The binder in this story covers a surface with two characters on a DUF2911 domain-containing protein from Bacteroidota. One part is a greasy helix at the start of the target's chain, rich in leucine and phenylalanine. The other is a patch of loops where prolines sit among polar and charged side chains.

The target's sequence: MYKFLFTLLTISLFSIGSLSAQENRAPSPSAKLVQKVGLTDVTIEYSRPGVKGRTIFAADGLVPFGKKWRTGANSATKITFSDAVTIGGTELAAGSYAILTTPGAKSWDVHFFPYESTRWTPYSSAEPTLTIQAMPKMLPNTVESFLITVDNLKDYSADIIMRWEKTVVSFPITVK

The starting design, a 78-residue minibinder with four helices: SMEEDDKLYDYLLKLVQKFYAGRRISPEERKEILRKILEELKTERGREIFKEVLPAGIETKEELEAFYSALEEVYREQ

The two are predicted to dock like this:
């Protein structure tokens, strides 16, 4: 109500921006990919935040180590499998899952939740249906926009690969 | 319900994204977007959901400050 609006007014009263050229694209634009792996469609819907001169993965970064991250921006990152898949030795049924991650300096946890909400916050306090570990590797150049790809395609497997800043993590999926 | 909260989140998120659209919109359209956001902020539910939208839709301090300044201007004009 009015208290929230008054708080907004007080906080912003003395902010003065200089004239400069600015990009007018929406922050963290959405992306959707569909990749066939064997006979299974893998669909990933997410939003792509930019580094924008910030420190991202660090103990005191935008995405601190040891804390769950929505693994993207905006709505929850969604992965959909048209058939059952195996990840980390565990079978996941066909369907949609939200992905959150817990970054770490030496290992990342990748959490899968049955997809129920477009918002990420309900998942941060929920029990995942699967958690796997992925080892981060250093990239030689910064990946400005968070990128998820499905690559290293084989007849019945592929890698889900996530890149942002100078970090890459990946994990394989196997289909039947 | 979860479905109603998701719809409000998606609605508010789209309004914030439209405010920053890559295609230029008229000043009147920008003000109308901000009026629609202010309408939802009249309820506690709207304010709670909007707190989730802000970190999701705004990536930099400069973007946040510009957005608040525009909201304040429209609020004062009402």
């Amino acid at each position: 109500m009015y208290k929230f609006l008054f708080t907004l007014l007080t906080i912003s009263l003395f902010s003065i921006g200089s004239l400069s050229a600015q990009e007018n694209r929406a922050p963290s634009p959405s992306a959707k990919l569909v990749q066939k792996v064997g006979l299974t469609d893998v669909t990933i819907e997410y939003s792509r935040p930019g580094v924008k001169g910030r420190t991202i993965f660090a103990a005191d970064g935008l995405v601190p180590f040891g804390k769950k991250w929505r693994t993207g921006a905006n709505s929850a990152t969604k992965i959909t499998f048209s058939d059952a898949v195996t990840i980390g030795g565990t079978e996941l049924a066909a369907g949609s899952y939200a992905i959150l991650t817990t970054p770490g300096a030496k290992s990342w946890d990748v959490h899968f939740f049955p997809y129920e909400s477009t918002r990420w916050t309900p998942y941060s306090s929920a029990e995942p249906t699967l958690t796997i570990q992925a080892m981060p590797k250093m990239l030689p150049n910064t990946v400005e926009s968070f990128l998820i790809t499905v690559d290293n395609l084989k007849d019945y497997s592929a890698d889900i690969i996530m890149r942002w800043e100078k970090t890459v993590v990946s994990f394989p999926i196997t289909v039947k | 319900s979860m479905e109603e909260d998701d719809k409000l989140y998606d609605y508010l998120l789209k309004l914030v994204q439209k405010f920053y659209a890559g295609r230029r919109i008229s000043p009147e359209e920008r003000k109308e977007i901000l009026r629609k956001i202010l309408e939802e902020l009249k309820t506690e539910r709207g304010r709670e959901i909007f707190k989730e939208v802000l970190p999701a839709g705004i990536e930099t301090k400069e973007e946040l400050e510009a957005f608040y300044s525009a909201l304040e201007e429209v609020y004062r004009e009402q």

All structures and outcomes here come from computational predictions of the interface, not from measurements. Each variant makes several changes to the binder and is compared with the working design, the best one so far.

Change: D6E+L13M+Y68F. Predicted effect on the binder's hold on the target: looser. In helix 1, D6 hydrogen-bonds to the target's S117 and T118 backbone, and the binder's L13 rests on the target's N74. Y68, in helix 4, lies against the target's L8. The swaps are mild, but the variant cannot be placed reliably, so its new contacts are unknown.

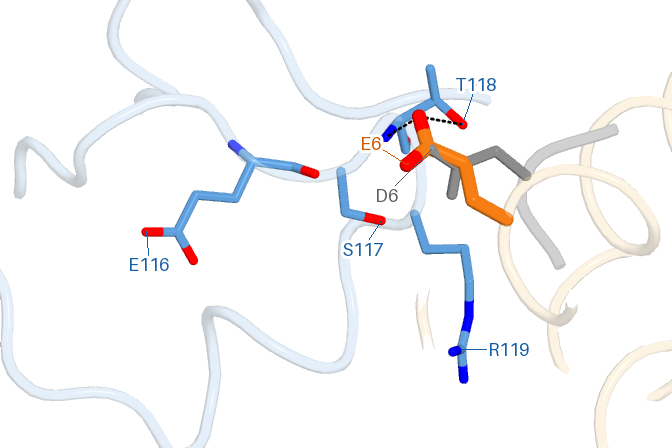
D6E near the target's E116 to R119, with the old side chain gray, the new one orange and target residues blue. These views use one predicted model apiece and draw its polar contacts as dashes; the description keeps to bonds found in a majority of the models.

E59T+E63I+E72T is likely a setback. The binder's loop residue E59 touches the target's P27, S28 and P49 and, like E63 in helix 4, forms a salt bridge with its K52. E72 lies on the target's L9. Neither replacement near K52 can pair with its charge, which may contribute, though the modelled binding position is uncertain.

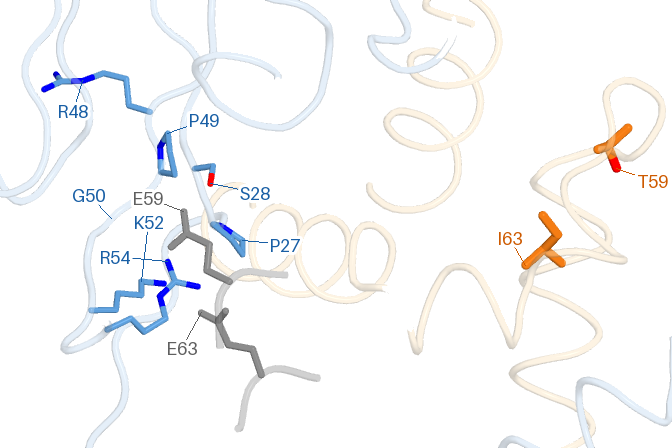
E59T+E63I overlaid on the earlier design's pose, near the target's P27, S28, K52 and R54.

Versus the working design, A21L+R47H+E52K is predicted to bind worse. A21 only grazes the target, while R47 in helix 3 leans on the target's F4. E52, in the same helix, pairs with the target's R119 and hydrogen-bonds to its T121. No dependable arrangement emerges, but lysine there would plausibly repel the arginine.

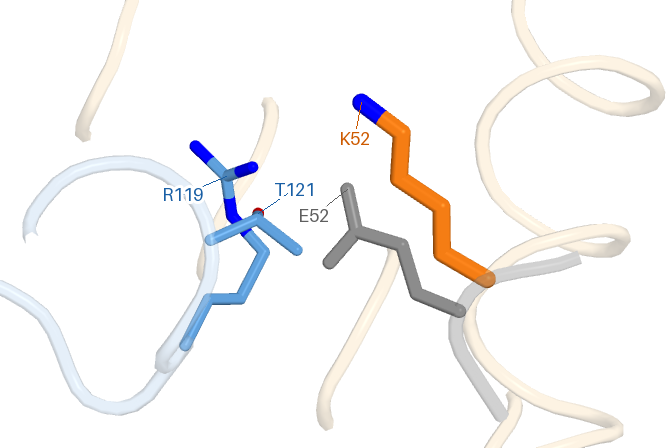
E52K beside the target's R119 and T121.

Incorporating A21W+L38W+R76M is expected to reduce affinity. L38, in helix 2, sits against the target's L5; A21 is marginal and R76 has no lasting contact. Two bulky tryptophans may be hard to accommodate, though the complex is too uncertain to show a clash.

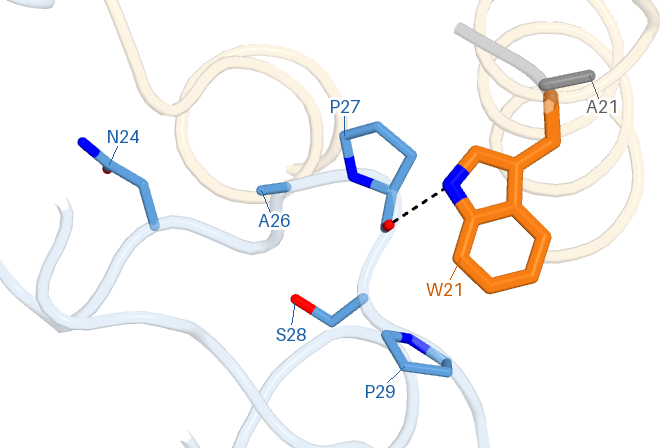
A21W near the target's N24, A26 and P27.

With D6T+E63Q+Y75F, the binder is modelled to perform about like the working design. T6 still touches the target's S117 but loses aspartate's hydrogen bonds, and Q63 trades the K52 salt bridge for contact with the target's P27. In helix 4, F75 meets the target's Y2 and F6 where tyrosine met L5. The binder's M2 lets go, while its Y9 gains the target's W120 and its K31 and A70 gain L19. Gains and losses seem to cancel, and the starting design stays.

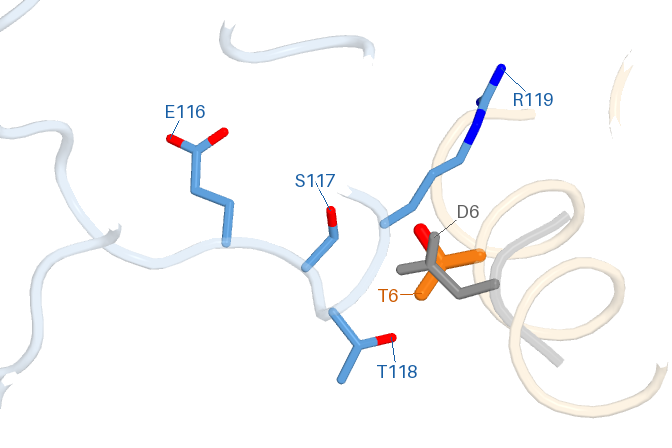
D6T beside the target's E116, S117, T118 and R119.

Change: L13E+E72P+Y75N. Predicted effect on the hold: looser. A charge replaces the leucine on the target's N74, and a small polar group replaces the ring on its L5. Proline at 72, facing the target's L9, could also distort helix 4. Any of these might explain why the binder finds no clear resting place.

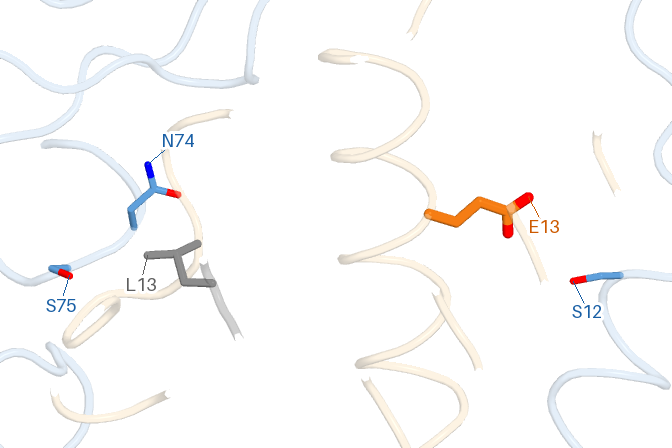
L13E overlaid on the earlier design's pose, near the target's S12, N74 and S75.

R47L+E59R+E65M is likely a step backward. R47 had been touching the target's F4, and E65 had no regular partner. Arginine at 59 would bring positive charge toward the target's K52 and R54. Repulsion is a reasonable guess, but there is no trustworthy complex to check it against.

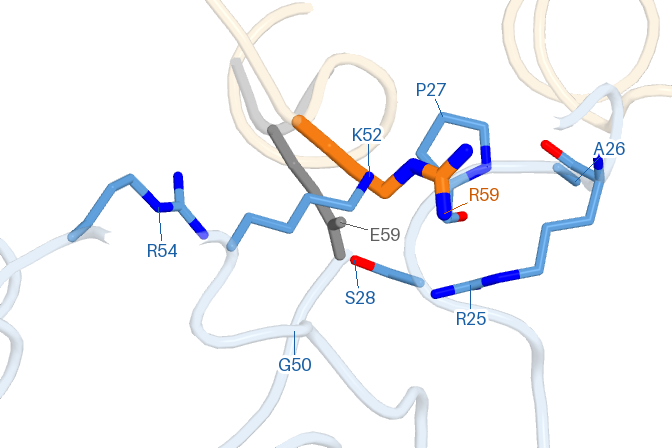
E59R overlaid on the earlier design's pose, near the target's P27, S28, K52 and R54.

Against the working design, M2R+D6T+E52Q is predicted to bind less well. The binder's M2 had covered the target's E116 and S117, and the new contacts are unresolved. D6T appeared earlier in a variant that broke even, so suspicion falls more on M2R or on E52Q, which removes a charge partner for the target's R119.

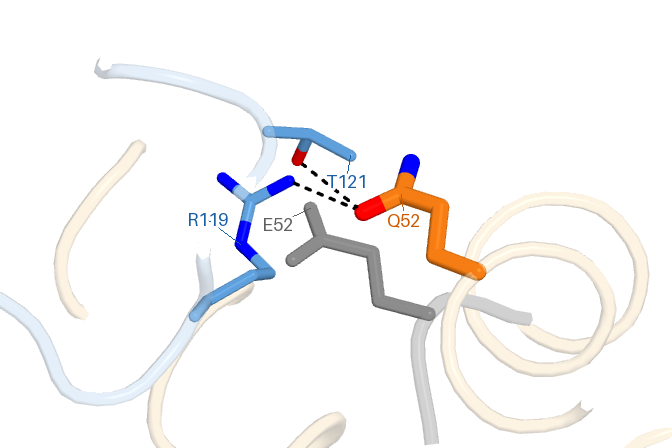
E52Q next to the target's R119 and T121.

Incorporating D6Y+R47W+Y75I should lower affinity, according to the prediction. Large rings replace the aspartate bonded to the target's S117 and the arginine on its F4, while the ring on its L5 goes. The binder's placement becomes doubtful, and no single change can be blamed.

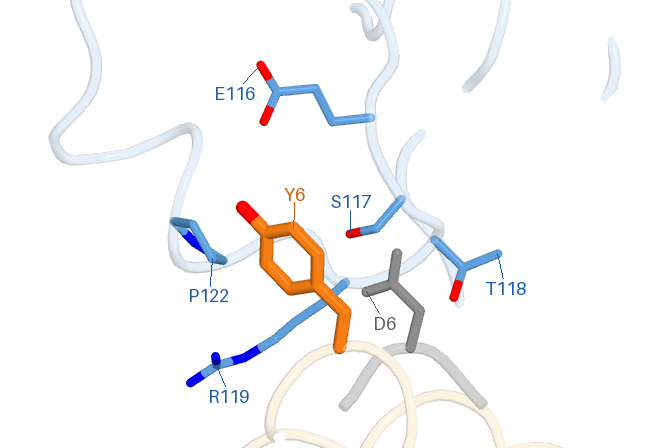
D6Y near the target's E116 to R119 and P122.

With D5I+A21P+A56G, the binder is predicted to underperform the working design. Isoleucine cannot keep D5's salt bridge to the target's R119, and glycine removes the methyl group that A56 sets against its N74. Proline and glycine also tend to unsettle helices, another possible reason that no convincing complex forms.

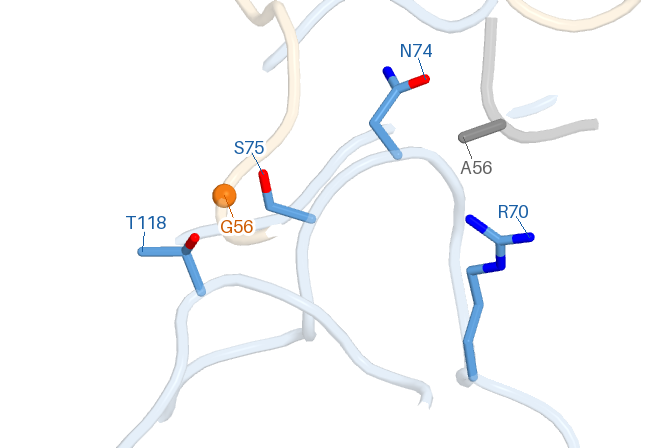
A56G overlaid on the earlier design's pose, near the target's R70, N74, S75 and T118.

Change: D10N+Y20F+Y68L. Predicted effect on the hold: tighter. In helix 1, D10 hardly reached the target, whereas N10 hydrogen-bonds to its T118. F20 stays on the target's P27 and adds a backbone-to-backbone bond with A26. L68 keeps the contact with the target's L8, a natural match of two leucines. Elsewhere, the binder's L41 gains the target's M1, and its F50 and K51 gain F4. A snugger fit on the greasy helix may help, but the changes share the credit, and all three enter the working design.

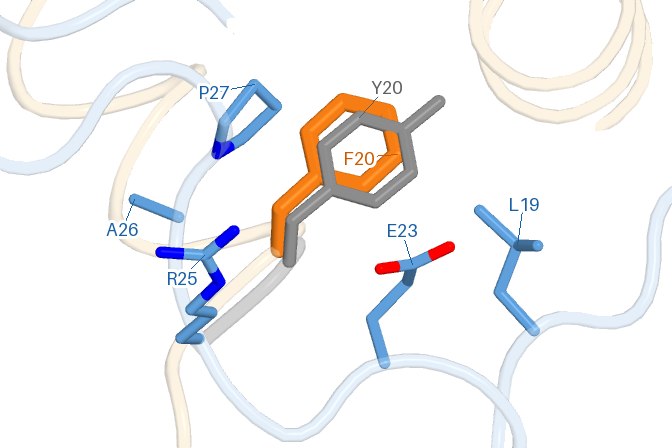
Y20F beside the target's A26 and P27.

E59Q+T60S+E63Q is likely a major setback. All three original residues meet the target's K52, the glutamates through salt bridges and T60 through packing. The variant cancels both charges and trims the threonine, with no added bulk to compensate. That may be too much at once, though the resulting contacts cannot be read with confidence.

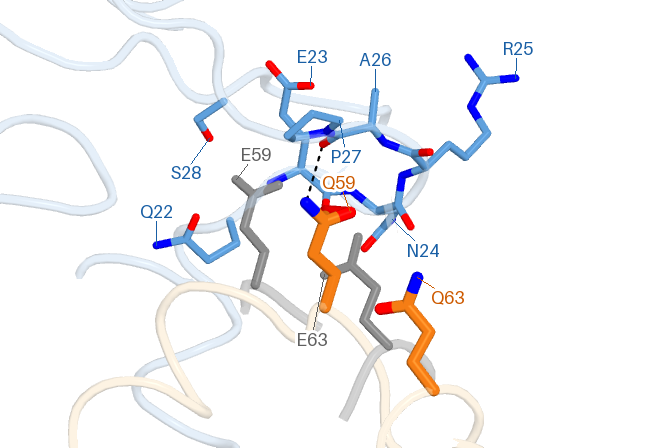
E59Q+E63Q with the target's Q22 to S28.

Versus the working design, A21R+I25T+E59Y is predicted to bind better. Positions 21 and 25 have no persistent target contact before or after. Y59 gives up glutamate's salt bridge and several other contacts, but stays on the target's P27 and keeps a backbone hydrogen bond to R54. The binder's G57 now bonds to the target's S28, and its I58 gains P49 and a backbone bond to R54, while its P55 loses a bond to R70.

Aromatic rings stack well on proline, and the loop seems to settle into a new fit. Position 59 evidently can do without a negative charge, so the earlier replacements there may have lacked a compensating contact. All three changes carry forward.

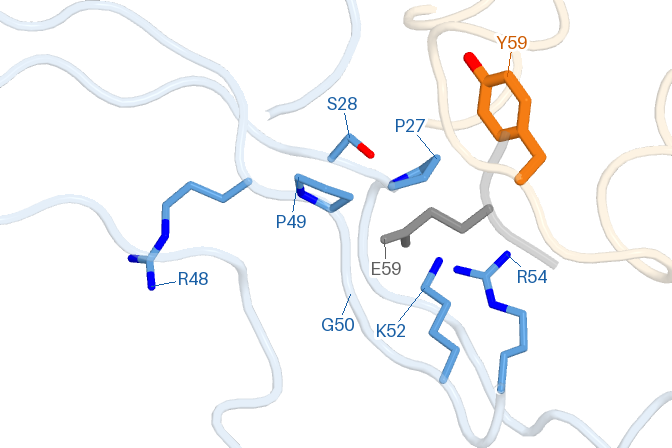
E59Y among the target's P27, S28, P49, K52 and R54.

Incorporating D5G+F50H+Y59F is expected to cut affinity sharply. D5 loses the means to pair with the target's R119, and a more polar histidine replaces F50 on its oily F4 and L8. F59 keeps the ring that lay on the target's P27. With the binding position unsettled, there is no telling whether the missing hydroxyl matters.

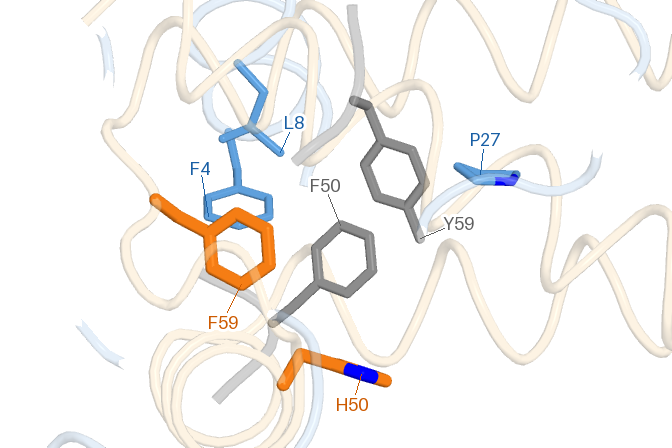
F50H+Y59F overlaid on the earlier design's pose, with the target's F4, L8 and P27.

With K51I+I58V+K61P, the binder is modelled to fall far short of the working design. I51 still touches the target's F4, and P61 meets its S15 where lysine made only glancing contacts. The shorter V58 keeps the target's A73 but loses P49 and the backbone bond to R54. The binder's A56 comes off the target's N74, and its R45 ends up near the like-charged R119. A poorly seated loop may be responsible, whether through the smaller side chain or the nearby proline.

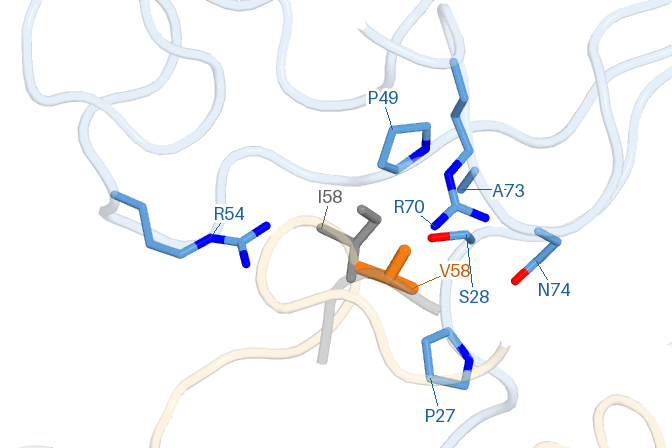
I58V near the target's P49, R54, A73 and N74.

Change: I58Q+E63Y+Y75F. Predicted effect on the hold: much looser. Polar Q58 leaves the target's P49 and A73 and only brushes R54. Y63 has no stable partner in place of the K52 salt bridge, and F75 loses tyrosine's contacts with the target's M1, Y2 and L5. The whole binder sits differently. Since Y75F was tolerated in an earlier combination, its lost contacts may follow from that shift.

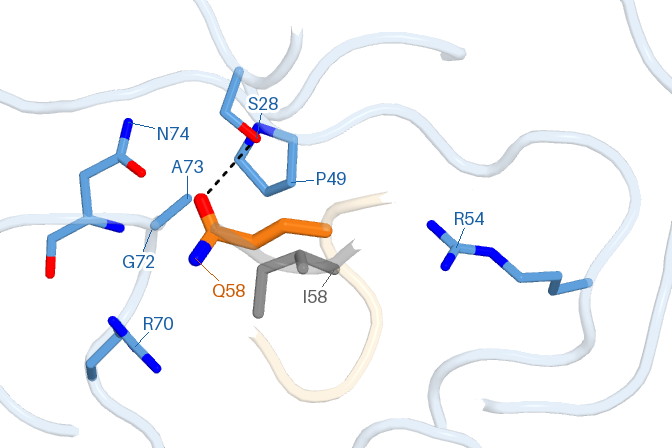
I58Q near the target's P49, R54, A73 and N74.

D5Y+Y9H+T60Q is likely a large step down. D5 and Y9 both engage the target's R119, and Y9 also hydrogen-bonds to the backbone of its N74. Tyrosine at 5 has no charge, and histidine at 9 has less reach. Q60 lengthens the side chain beside the target's K52. Disturbing the grip on R119 is a plausible cause, but the model offers no firm placement.

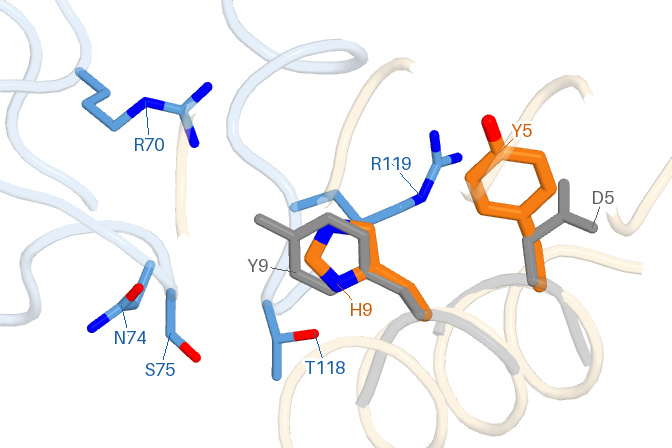
Y9H+D5Y overlaid on the earlier design's pose, near the target's N74, T118 and R119.

Compared with the working design, R23Y+P55E+T60S is predicted to bind better. Loop position 23 makes no consistent contact either way, and E55, like the proline before it, only skims the target's R70. S60 eases off the target's K52. The binder's D5 gains packing on the target's R119 and its E63 on P27, while D6 loses a salt bridge to R119 and I58 its backbone bond to R54. These contacts do not clearly explain the gain. All three changes are kept.

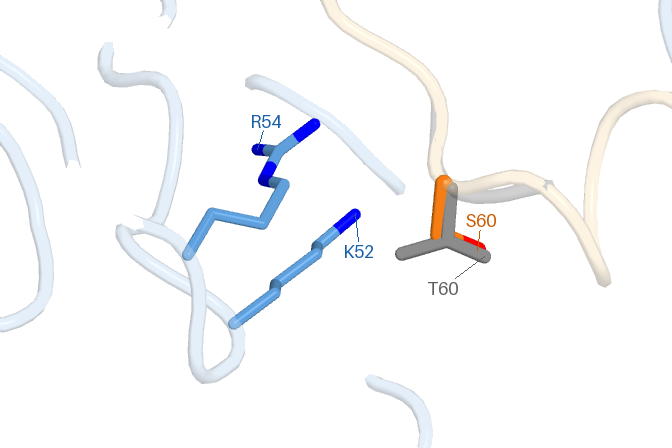
T60S beside the target's K52 and R54.

The best design overall therefore combines D10N+Y20F+Y68L, A21R+I25T+E59Y and R23Y+P55E+T60S. It is predicted to bind far better than the start, with a confidently modelled interface.

Its sequence: SMEEDDKLYNYLLKLVQKFFRGYRTSPEERKEILRKILEELKTERGREIFKEVLEAGIYSKEELEAFLSALEEVYREQ

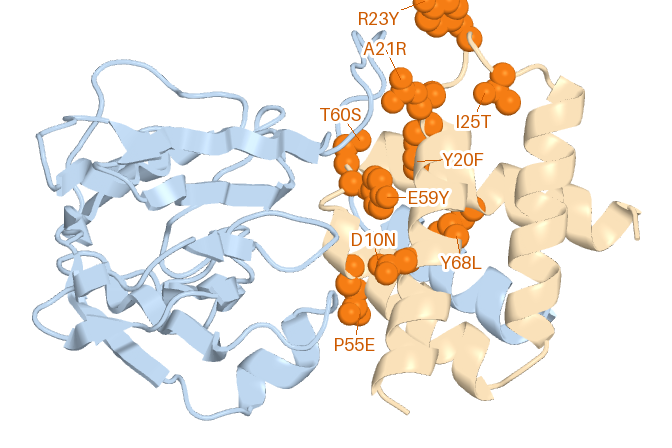
The whole final complex, with the target pale blue, the binder pale orange and side chains that differ from the start as orange spheres.

What does this target want? No change was tried alone, so the evidence concerns combinations. Along the target's greasy helix, the predictions favor a hydrophobic cover: the binder's L41 and F50 on F4, L68 on L8 and L9, and L71 and Y75 on L5. Around the target's P27, they favor aromatic rings at binder positions 20 and 59, with isoleucine at 58 reaching the target's P49 and A73.

The polar loops call for matching partners. The predictions favor acidic D5 and E52 at the target's R119, Y9 and A56 at its N74, and hydrogen bonds from D6 and N10 to its S117 and T118. The binder's E63 supplies a counter-charge for the target's K52.

They argue against removing the acids at 5 or 52, putting positive charge at 52 or 59, shrinking 58 or making it polar, and adding proline or glycine to the helices. A salt bridge can be given up, as at 59, but the modelled binder copes only when other contacts take its place.